# A nanobody interface on a bacterial deaminase

## The starting complex

The target was a bacterial deaminase, or possibly one domain of it: MTKKDKTYFNAARAVSEMSDFEKHHIGCVVVYGHRIISSGCNIMKTHPLQKELNKERFDGDTNHFLHAETSALLPLINRKDINWKDVQVYIYREWKDGTKAISKPCPGCRKLIKSLGIKKINYTTDNGYIQETFD

The starting binder was a 116-residue nanobody (VHH): QVQLVESGGGLVQPGGRLRLSCAASGFTLSDRAVQWYRQSPGTERELVAAIIMVADFGDYGDSVKGRFTISRDNAKTTVYLEMNSLKPEDTATYYCSARYRGTRYWGRGTQVTVSS

This is the structural model for those sequences.
Amino acid sequence: MTKKDKTYFNAARAVSEMSDFEKHHIGCVVVYGHRIISSGCNIMKTHPLQKELNKERFDGDTNHFLHAETSALLPLINRKDINWKDVQVYIYREWKDGTKAISKPCPGCRKLIKSLGIKKINYTTDNGYIQETFD
Amino acid sequence: QVQLVESGGGLVQPGGRLRLSCAASGFTLSDRAVQWYRQSPGTERELVAAIIMVADFGDYGDSVKGRFTISRDNAKTTVYLEMNSLKPEDTATYYCSARYRGTRYWGRGTQVTVSS
Repeated sequence: MTKKDKTYFNAARAVSEMSDFEKHHIGCVVVYGHRIISSGCNIMKTHPLQKELNKERFDGDTNHFLHAETSALLPLINRKDINWKDVQVYIYREWKDGTKAISKPCPGCRKLIKSLGIKKINYTTDNGYIQETFD
Repeated sequence: QVQLVESGGGLVQPGGRLRLSCAASGFTLSDRAVQWYRQSPGTERELVAAIIMVADFGDYGDSVKGRFTISRDNAKTTVYLEMNSLKPEDTATYYCSARYRGTRYWGRGTQVTVSS
């Protein structure tokens, strides 16, 4: 894990503190050109895109609250100046007590990420971090 | 005691500028996200800007993009909101906010009034 990776995970953790969820806080930063270009956290706010993405899930989520990844990517989806294969996503999750938790994107958010052409995602686990590269 | 303290509000003419400051006592801001909110009488509190302190990355509400800049000092102890090209609709009480150990804290607010 590079020094820049550590910086971006620390930024995602700081963003997670903006979440209005009680039990768990998830933050996401979107990196392009060695710079953060967008951020977002899980928000108790419904959105039609999240509802569509949630069709990939098997749980009974009826609220369709924005996930951190969706929150961070929504402002960018119509941008024409992004080479998406050079974009990275960093996702950090913690419980309300501050302990690190798994932030692997759900099937819906993975579909969004792949559909944009993003090839690399970075997320937390209970004991560390994972970097995933898509084919 | 944990608190956030804003300063820098005042009365200014349309087109004017002001700089608000926010500092914490009882905790540090250096590894946090810090937000500015505003509220006019009879309205809901509105997110104005947020900064990711470690990354020096700011983001803005649509109504203030291009006019307001959120920043912090090199020591990451103070957050600023530089407000340029102020309009009457920017009149509000401005609040600094951050979460510490699971609890969201708010400053007392600082009044910004834009009037001819």

Residues are numbered sequentially along each chain, without an antibody numbering scheme. Every structure and effect reported here was computed by prediction rather than measured.

The nanobody sat across a target helix and a neighbouring strand. In CDR1, D31 and R32 formed salt bridges with target R13 and E17. Binder A33, Q35, A50, I52 and V54 covered the helix's largely nonpolar face, made up of target A11, A14, V15 and M18. CDR2 residue F57 lay along target strand residues I36, I37 and S38. From CDR3, R99 and R104 hydrogen-bonded to the backbone of target E17, with R99 also reaching that of target S19.

Each variant was made from, and compared with, the best design at that point, called the working design.

## CDR2 and the target strand

With F57T, predicted affinity fell sharply. The phenylalanine had rested against target I36, I37 and S38, whereas the threonine variant could not be placed on the target with confidence. A short, branched side chain probably could not cover the strand as the broad ring had.

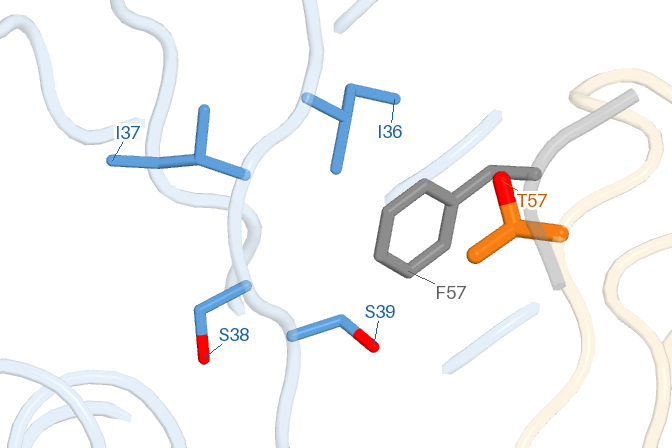
F57T beside target I36, I37, S38 and S39, with the old side chain in gray, the new one in orange and target residues in blue. These views use one predicted model apiece and draw its polar contacts as dashes; the description keeps to bonds found in a majority of the models.

I52T/F57L was expected to be a much weaker binder, and it had no reliable docked structure. Threonine put a smaller, polar group where isoleucine had met target A11 and V15, while leucine removed the ring from the strand. Either change could have loosened the fit.

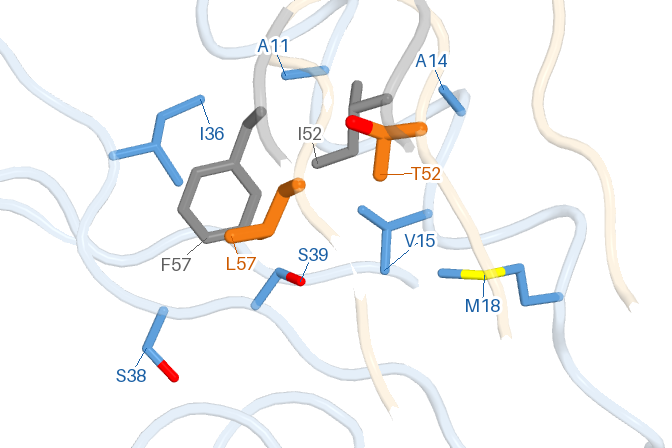
I52T/F57L with target A11, A14, V15, M18, I36, S38 and S39.

## The target helix and its flanks

R32M/A33I was predicted to weaken binding greatly, leaving the binding mode uncertain. Methionine lacked the charge with which arginine had paired with target E17. Isoleucine added bulk where alanine had fitted against target A14 and M18, so both lost charge and crowding were plausible causes.

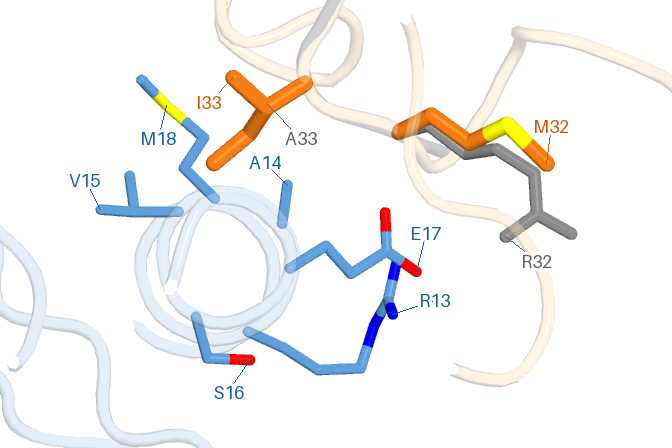
R32M/A33I laid onto the earlier design's pose, with target R13 through M18.

For R32K/V54L/R99Y, predicted affinity dropped steeply and no dependable complex emerged. Lysine kept the positive charge facing target E17, and leucine enlarged a residue that had touched target N10 and A11. Tyrosine was the most drastic change chemically, replacing the arginine that had bonded to the backbone of target E17 and S19, but its effect was not isolated.

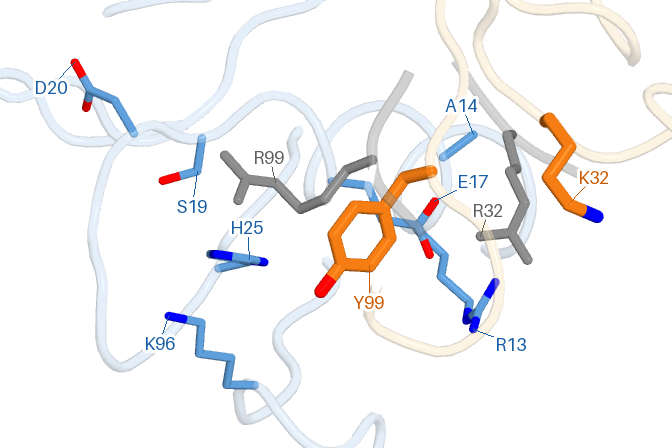
R99Y and R32K with target R13, A14, E17, S19, D20, H25 and K96.

A50W raised predicted affinity and entered the working design. Both alanine and tryptophan contacted target M18, so the partner was unchanged. The large indole ring probably buried more of the methionine, whose flexible, sulfur-containing side chain sits well against aromatic surfaces.

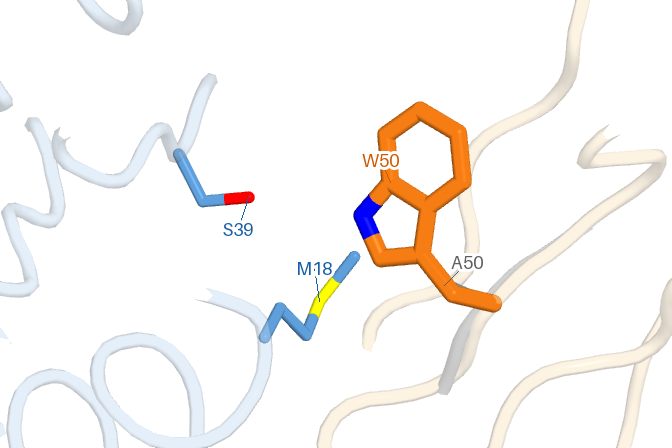
A50W with target M18 and S39.

I52Q/R104Y was expected to bind far more weakly, and its placement on the target was unresolved. Glutamine brought a polar amide to the nonpolar patch at target A11 and V15, and tyrosine replaced an arginine that had bonded to the backbone of target E17. Burying an amide without a partner is generally costly, although the two mutations could not be separated.

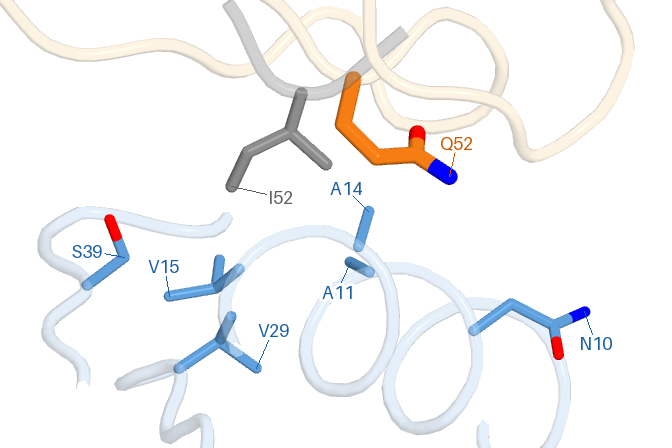
I52Q with target N10, A11, A14, V15, V29 and S39.

R32N alone produced a large fall in predicted affinity. The salt bridge to target E17 disappeared, and the short, neutral asparagine only grazed target A14. Binder R99 also lost its hydrogen bond to the backbone of target S19 and a contact it had in the working design with target H25. The charge pair may therefore have helped to seat CDR3 as well.

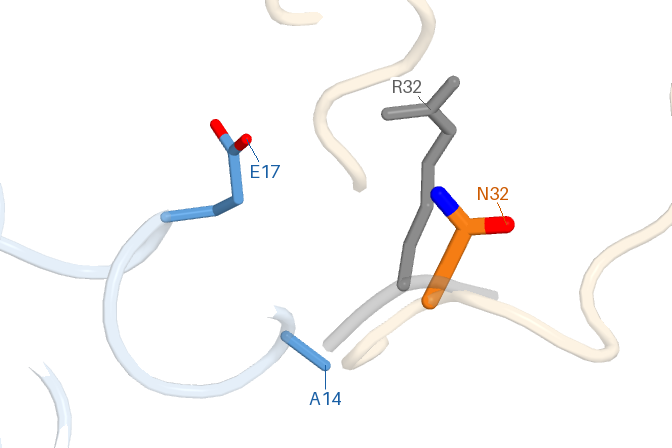
R32N with target A14 and E17.

Q35M/I52F/F57L was predicted to weaken binding severely. Methionine replaced the glutamine against target M18, phenylalanine added bulk over target A11 and V15, and leucine replaced the ring on the strand. All three new side chains were hydrophobic, yet no trustworthy complex formed, suggesting that shape mattered as well as nonpolar character.

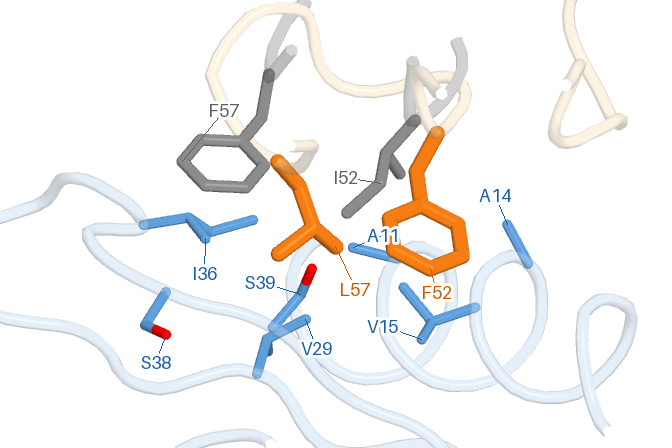
F57L and I52F laid onto the earlier design's pose, with target A11, A14, V15, V29, I36, S38 and S39.

With R32F, the nanobody was expected to be a far weaker binder. Phenylalanine gave up the salt bridge to target E17 and found no lasting contact of its own. Binder A33 and V54 also came away from target A14 and A11, respectively. A large side chain and a small one had now both failed here, pointing to the missing positive charge as the common cause.

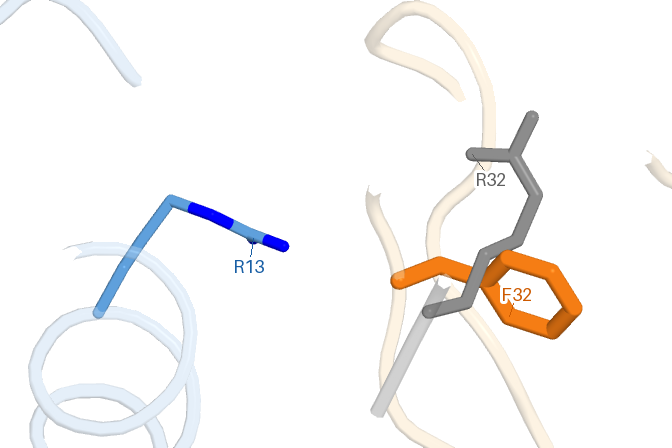
R32F near target R13, with the old binder laid onto the new pose.

## The strand contact and the loops around it

F57M/R99L/R104P lowered predicted affinity greatly and gave no credible docking arrangement. Besides removing the ring from the target strand, it replaced both CDR3 arginines with side chains unable to hydrogen-bond to the backbone around target E17. Proline may also have altered the shape of the loop.

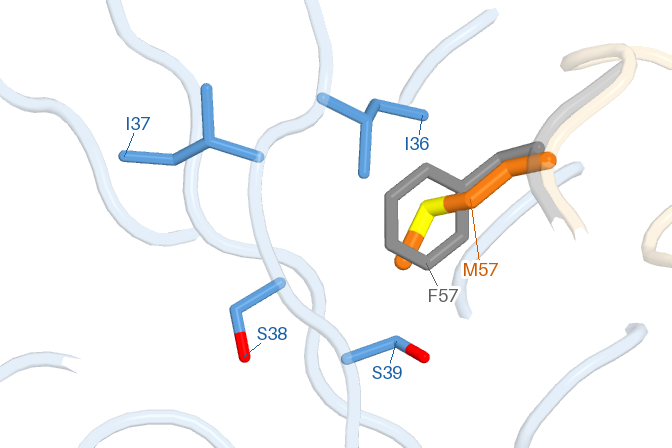
F57M, one of the three mutations, with target I36, I37, S38 and S39.

On its own, F57M was predicted to weaken binding, though less severely. Methionine retained target I36 but lost I37 and S38. On the helix, binder A33 and I52 lost contact with target A14 and A11, respectively, and a new backbone hydrogen bond from binder A33 to target E17 did not compensate. A flexible chain seemed a poorer match for the strand than a flat ring. The milder outcome also implied that the CDR3 mutations had added to the preceding loss.

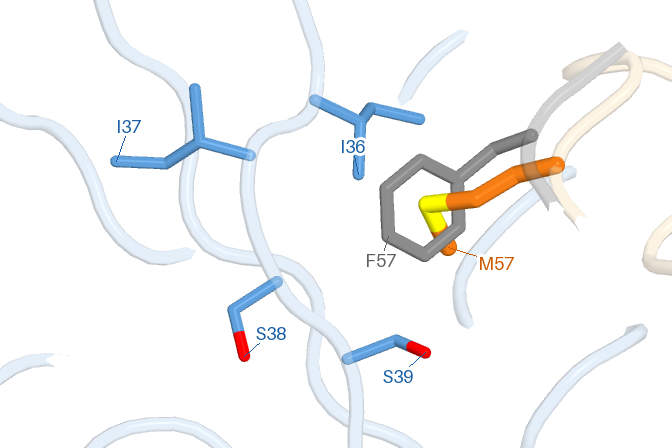
F57M alone, with target I36, I37, S38 and S39.

Predicted affinity rose with S30A/R32K, and both mutations were carried forward. Lysine preserved the salt bridge to target E17, while binder position 30 had no persistent target contact as either serine or alanine. The contacts did not explain the gain, and neither mutation could be credited alone. The result did show that lysine was compatible with this site.

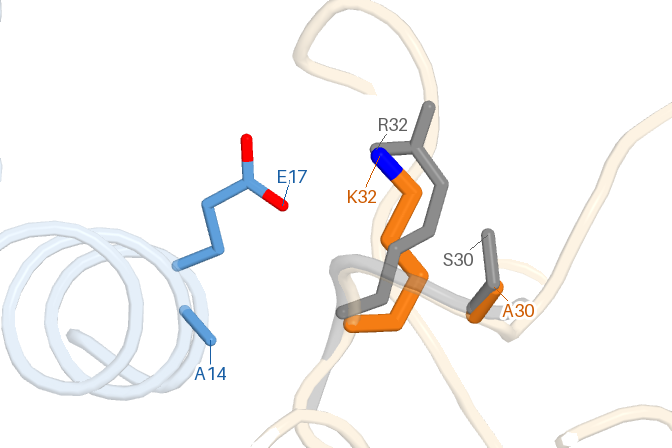
S30A/R32K with target A14 and E17.

D56G/F57H/G102R was expected to be a stronger binder and became the working design. Histidine kept a flat ring against target I36 and I37 and, although it no longer touched target S38, added a hydrogen bond to the I36 backbone. Where glycine had only brushed target K96, binder R102 bonded to that residue's backbone and formed a salt bridge with target E94. Binder position 56 had no stable contact before or after.

Unmutated residues also changed partners. Binder D59 gained hydrogen bonds to the backbone and side chain of target S39, and binder R99 gained a salt bridge with target D20. Binder R104 left the backbone of target E17 and was subsequently bonded to target D20 and the M18 backbone. This wider polar network plausibly explained the gain, but the share of each mutation was unknown.

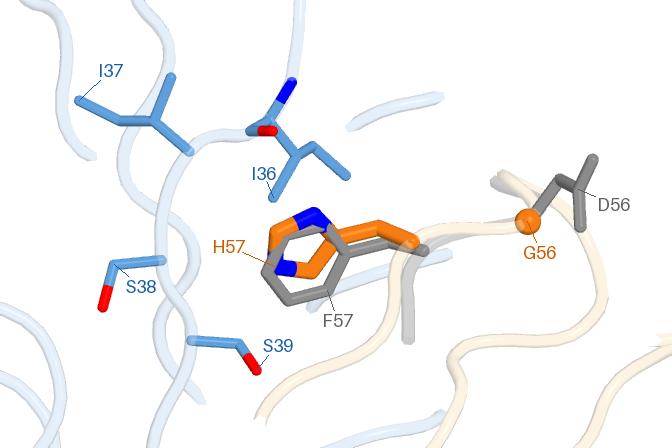
F57H and D56G with target I36, I37, S38 and S39.

## Charged contacts across the three CDRs

D31N left predicted affinity essentially unchanged and was not retained. Aspartate had made a salt bridge and a backbone hydrogen bond with target R13, whereas asparagine only skimmed target R13 and A14. That charge pair apparently contributed little, perhaps because water competed for it.

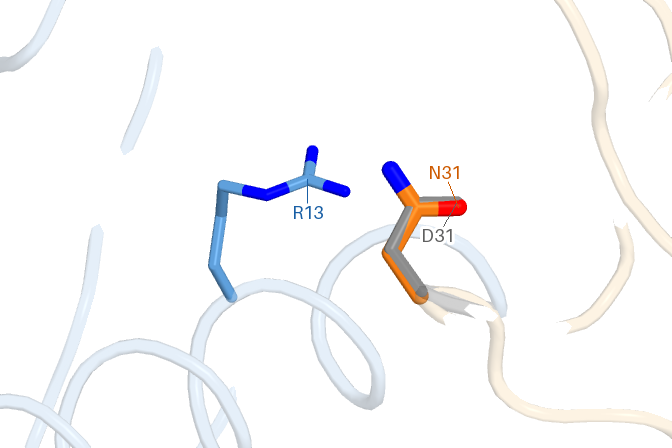
D31N with target R13.

V54L/R102V/R104I was expected to bind about as well as the working design, which stayed in place. Leucine traded the contact with target A11 for a marginal one with target N10. Valine lost the bonds to target E94 and K96, and isoleucine lost those to target M18 and D20. The salt bridges from binder K32 to target E17 and from binder R99 to target D20 also vanished. The contacts did not explain why so many losses cost so little, and the result cautioned against treating any one salt bridge as essential.

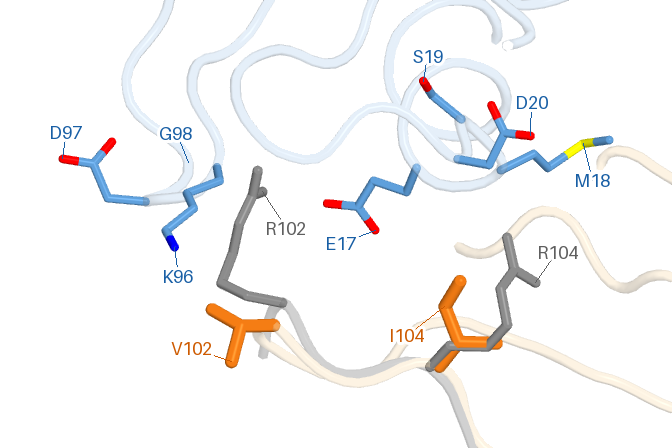
R102V and R104I with target E17, M18, S19, D20, K96, D97 and G98.

A33M/H57L/D59Y brought a steep fall in predicted affinity, with no well-defined complex. Methionine enlarged the small residue facing target A14 and M18. Leucine removed the ring and side-chain hydrogen bond at target I36, and tyrosine replaced the aspartate bonded to target S39. Crowding at the helix and a poorer fit to the strand could both have contributed.

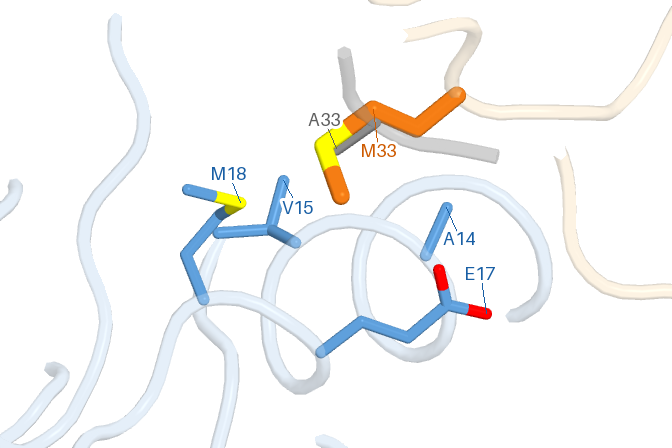
A33M with target A14, V15, E17 and M18.

R104K made no appreciable difference to predicted affinity and was not adopted. Arginine had bonded to target D20 and the M18 backbone, but lysine made only slight contact with M18. Binder R99 lost its salt bridge to target D20 as well. As with the isoleucine variant, the charge pairs at target D20 appeared dispensable.

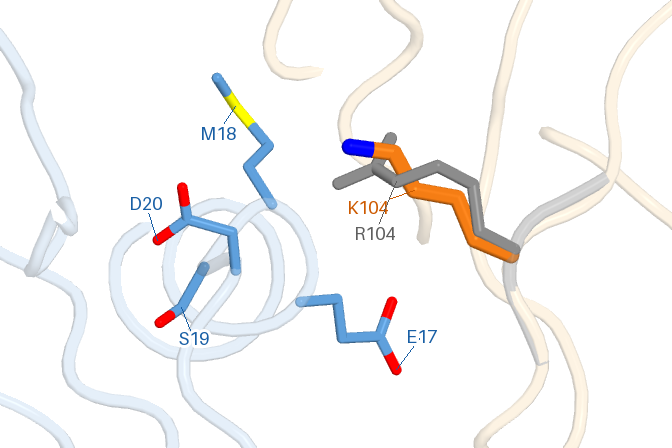
R104K with target E17, M18, S19 and D20.

K32R/W50A/R102G, which restored three starting residues, was predicted to weaken binding greatly. Arginine still paired with target E17. Alanine still touched target M18 but lacked the hydrogen bond to target S39 that tryptophan had acquired in the working design, and glycine lost target E94 and K96. Binder D59 lost the backbone of target S39, binder R99 lost target D20, and binder R104 moved from the backbone of target M18 back to that of E17. Removing tryptophan was a likely contributor, given its earlier benefit alone, but this variant did not isolate it.

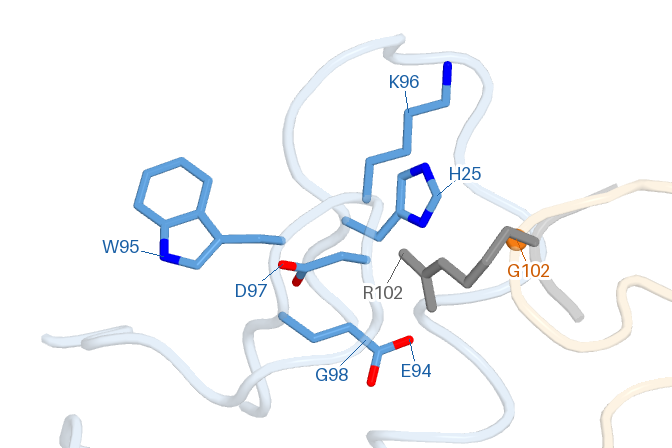
R102G with target H25, E94, W95, K96, D97 and G98.

## What the target favors

The best design carried S30A/R32K/A50W/D56G/F57H/G102R. It had a confidently modelled interface and was expected to be a much stronger binder than the starting nanobody.

Its sequence was: QVQLVESGGGLVQPGGRLRLSCAASGFTLADKAVQWYRQSPGTERELVAWIIMVAGHGDYGDSVKGRFTISRDNAKTTVYLEMNSLKPEDTATYYCSARYRRTRYWGRGTQVTVSS

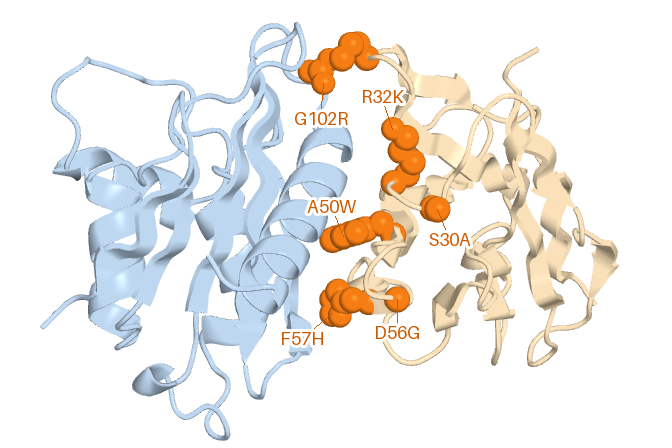
The whole final complex, with the target in pale blue, the binder in pale orange and side chains that differ from the start as orange spheres.

The predictions favored three features most clearly. Binder position 50 did better with tryptophan than alanine against target M18. Position 57 needed a flat aromatic ring along target I36 and I37, either phenylalanine or histidine, the latter also bonding to the backbone. Position 32 favored a long, positive side chain, lysine or arginine, facing target E17.

The predictions also supported keeping a small alanine at binder position 33 and isoleucine at 52 against the helix, aspartate at 59 by target S39, and arginine at 99 by the backbone of target E17 and S19. This evidence was weaker, because those positions were mutated only in combinations. Binder positions 31, 54, 102 and 104 tolerated change, although 54 and 102 were never tested alone.

The changes to avoid, on these predictions, were a neutral residue at binder position 32, a non-aromatic one at 57 and, less certainly, added bulk at 33 or a polar or bulky replacement at 52.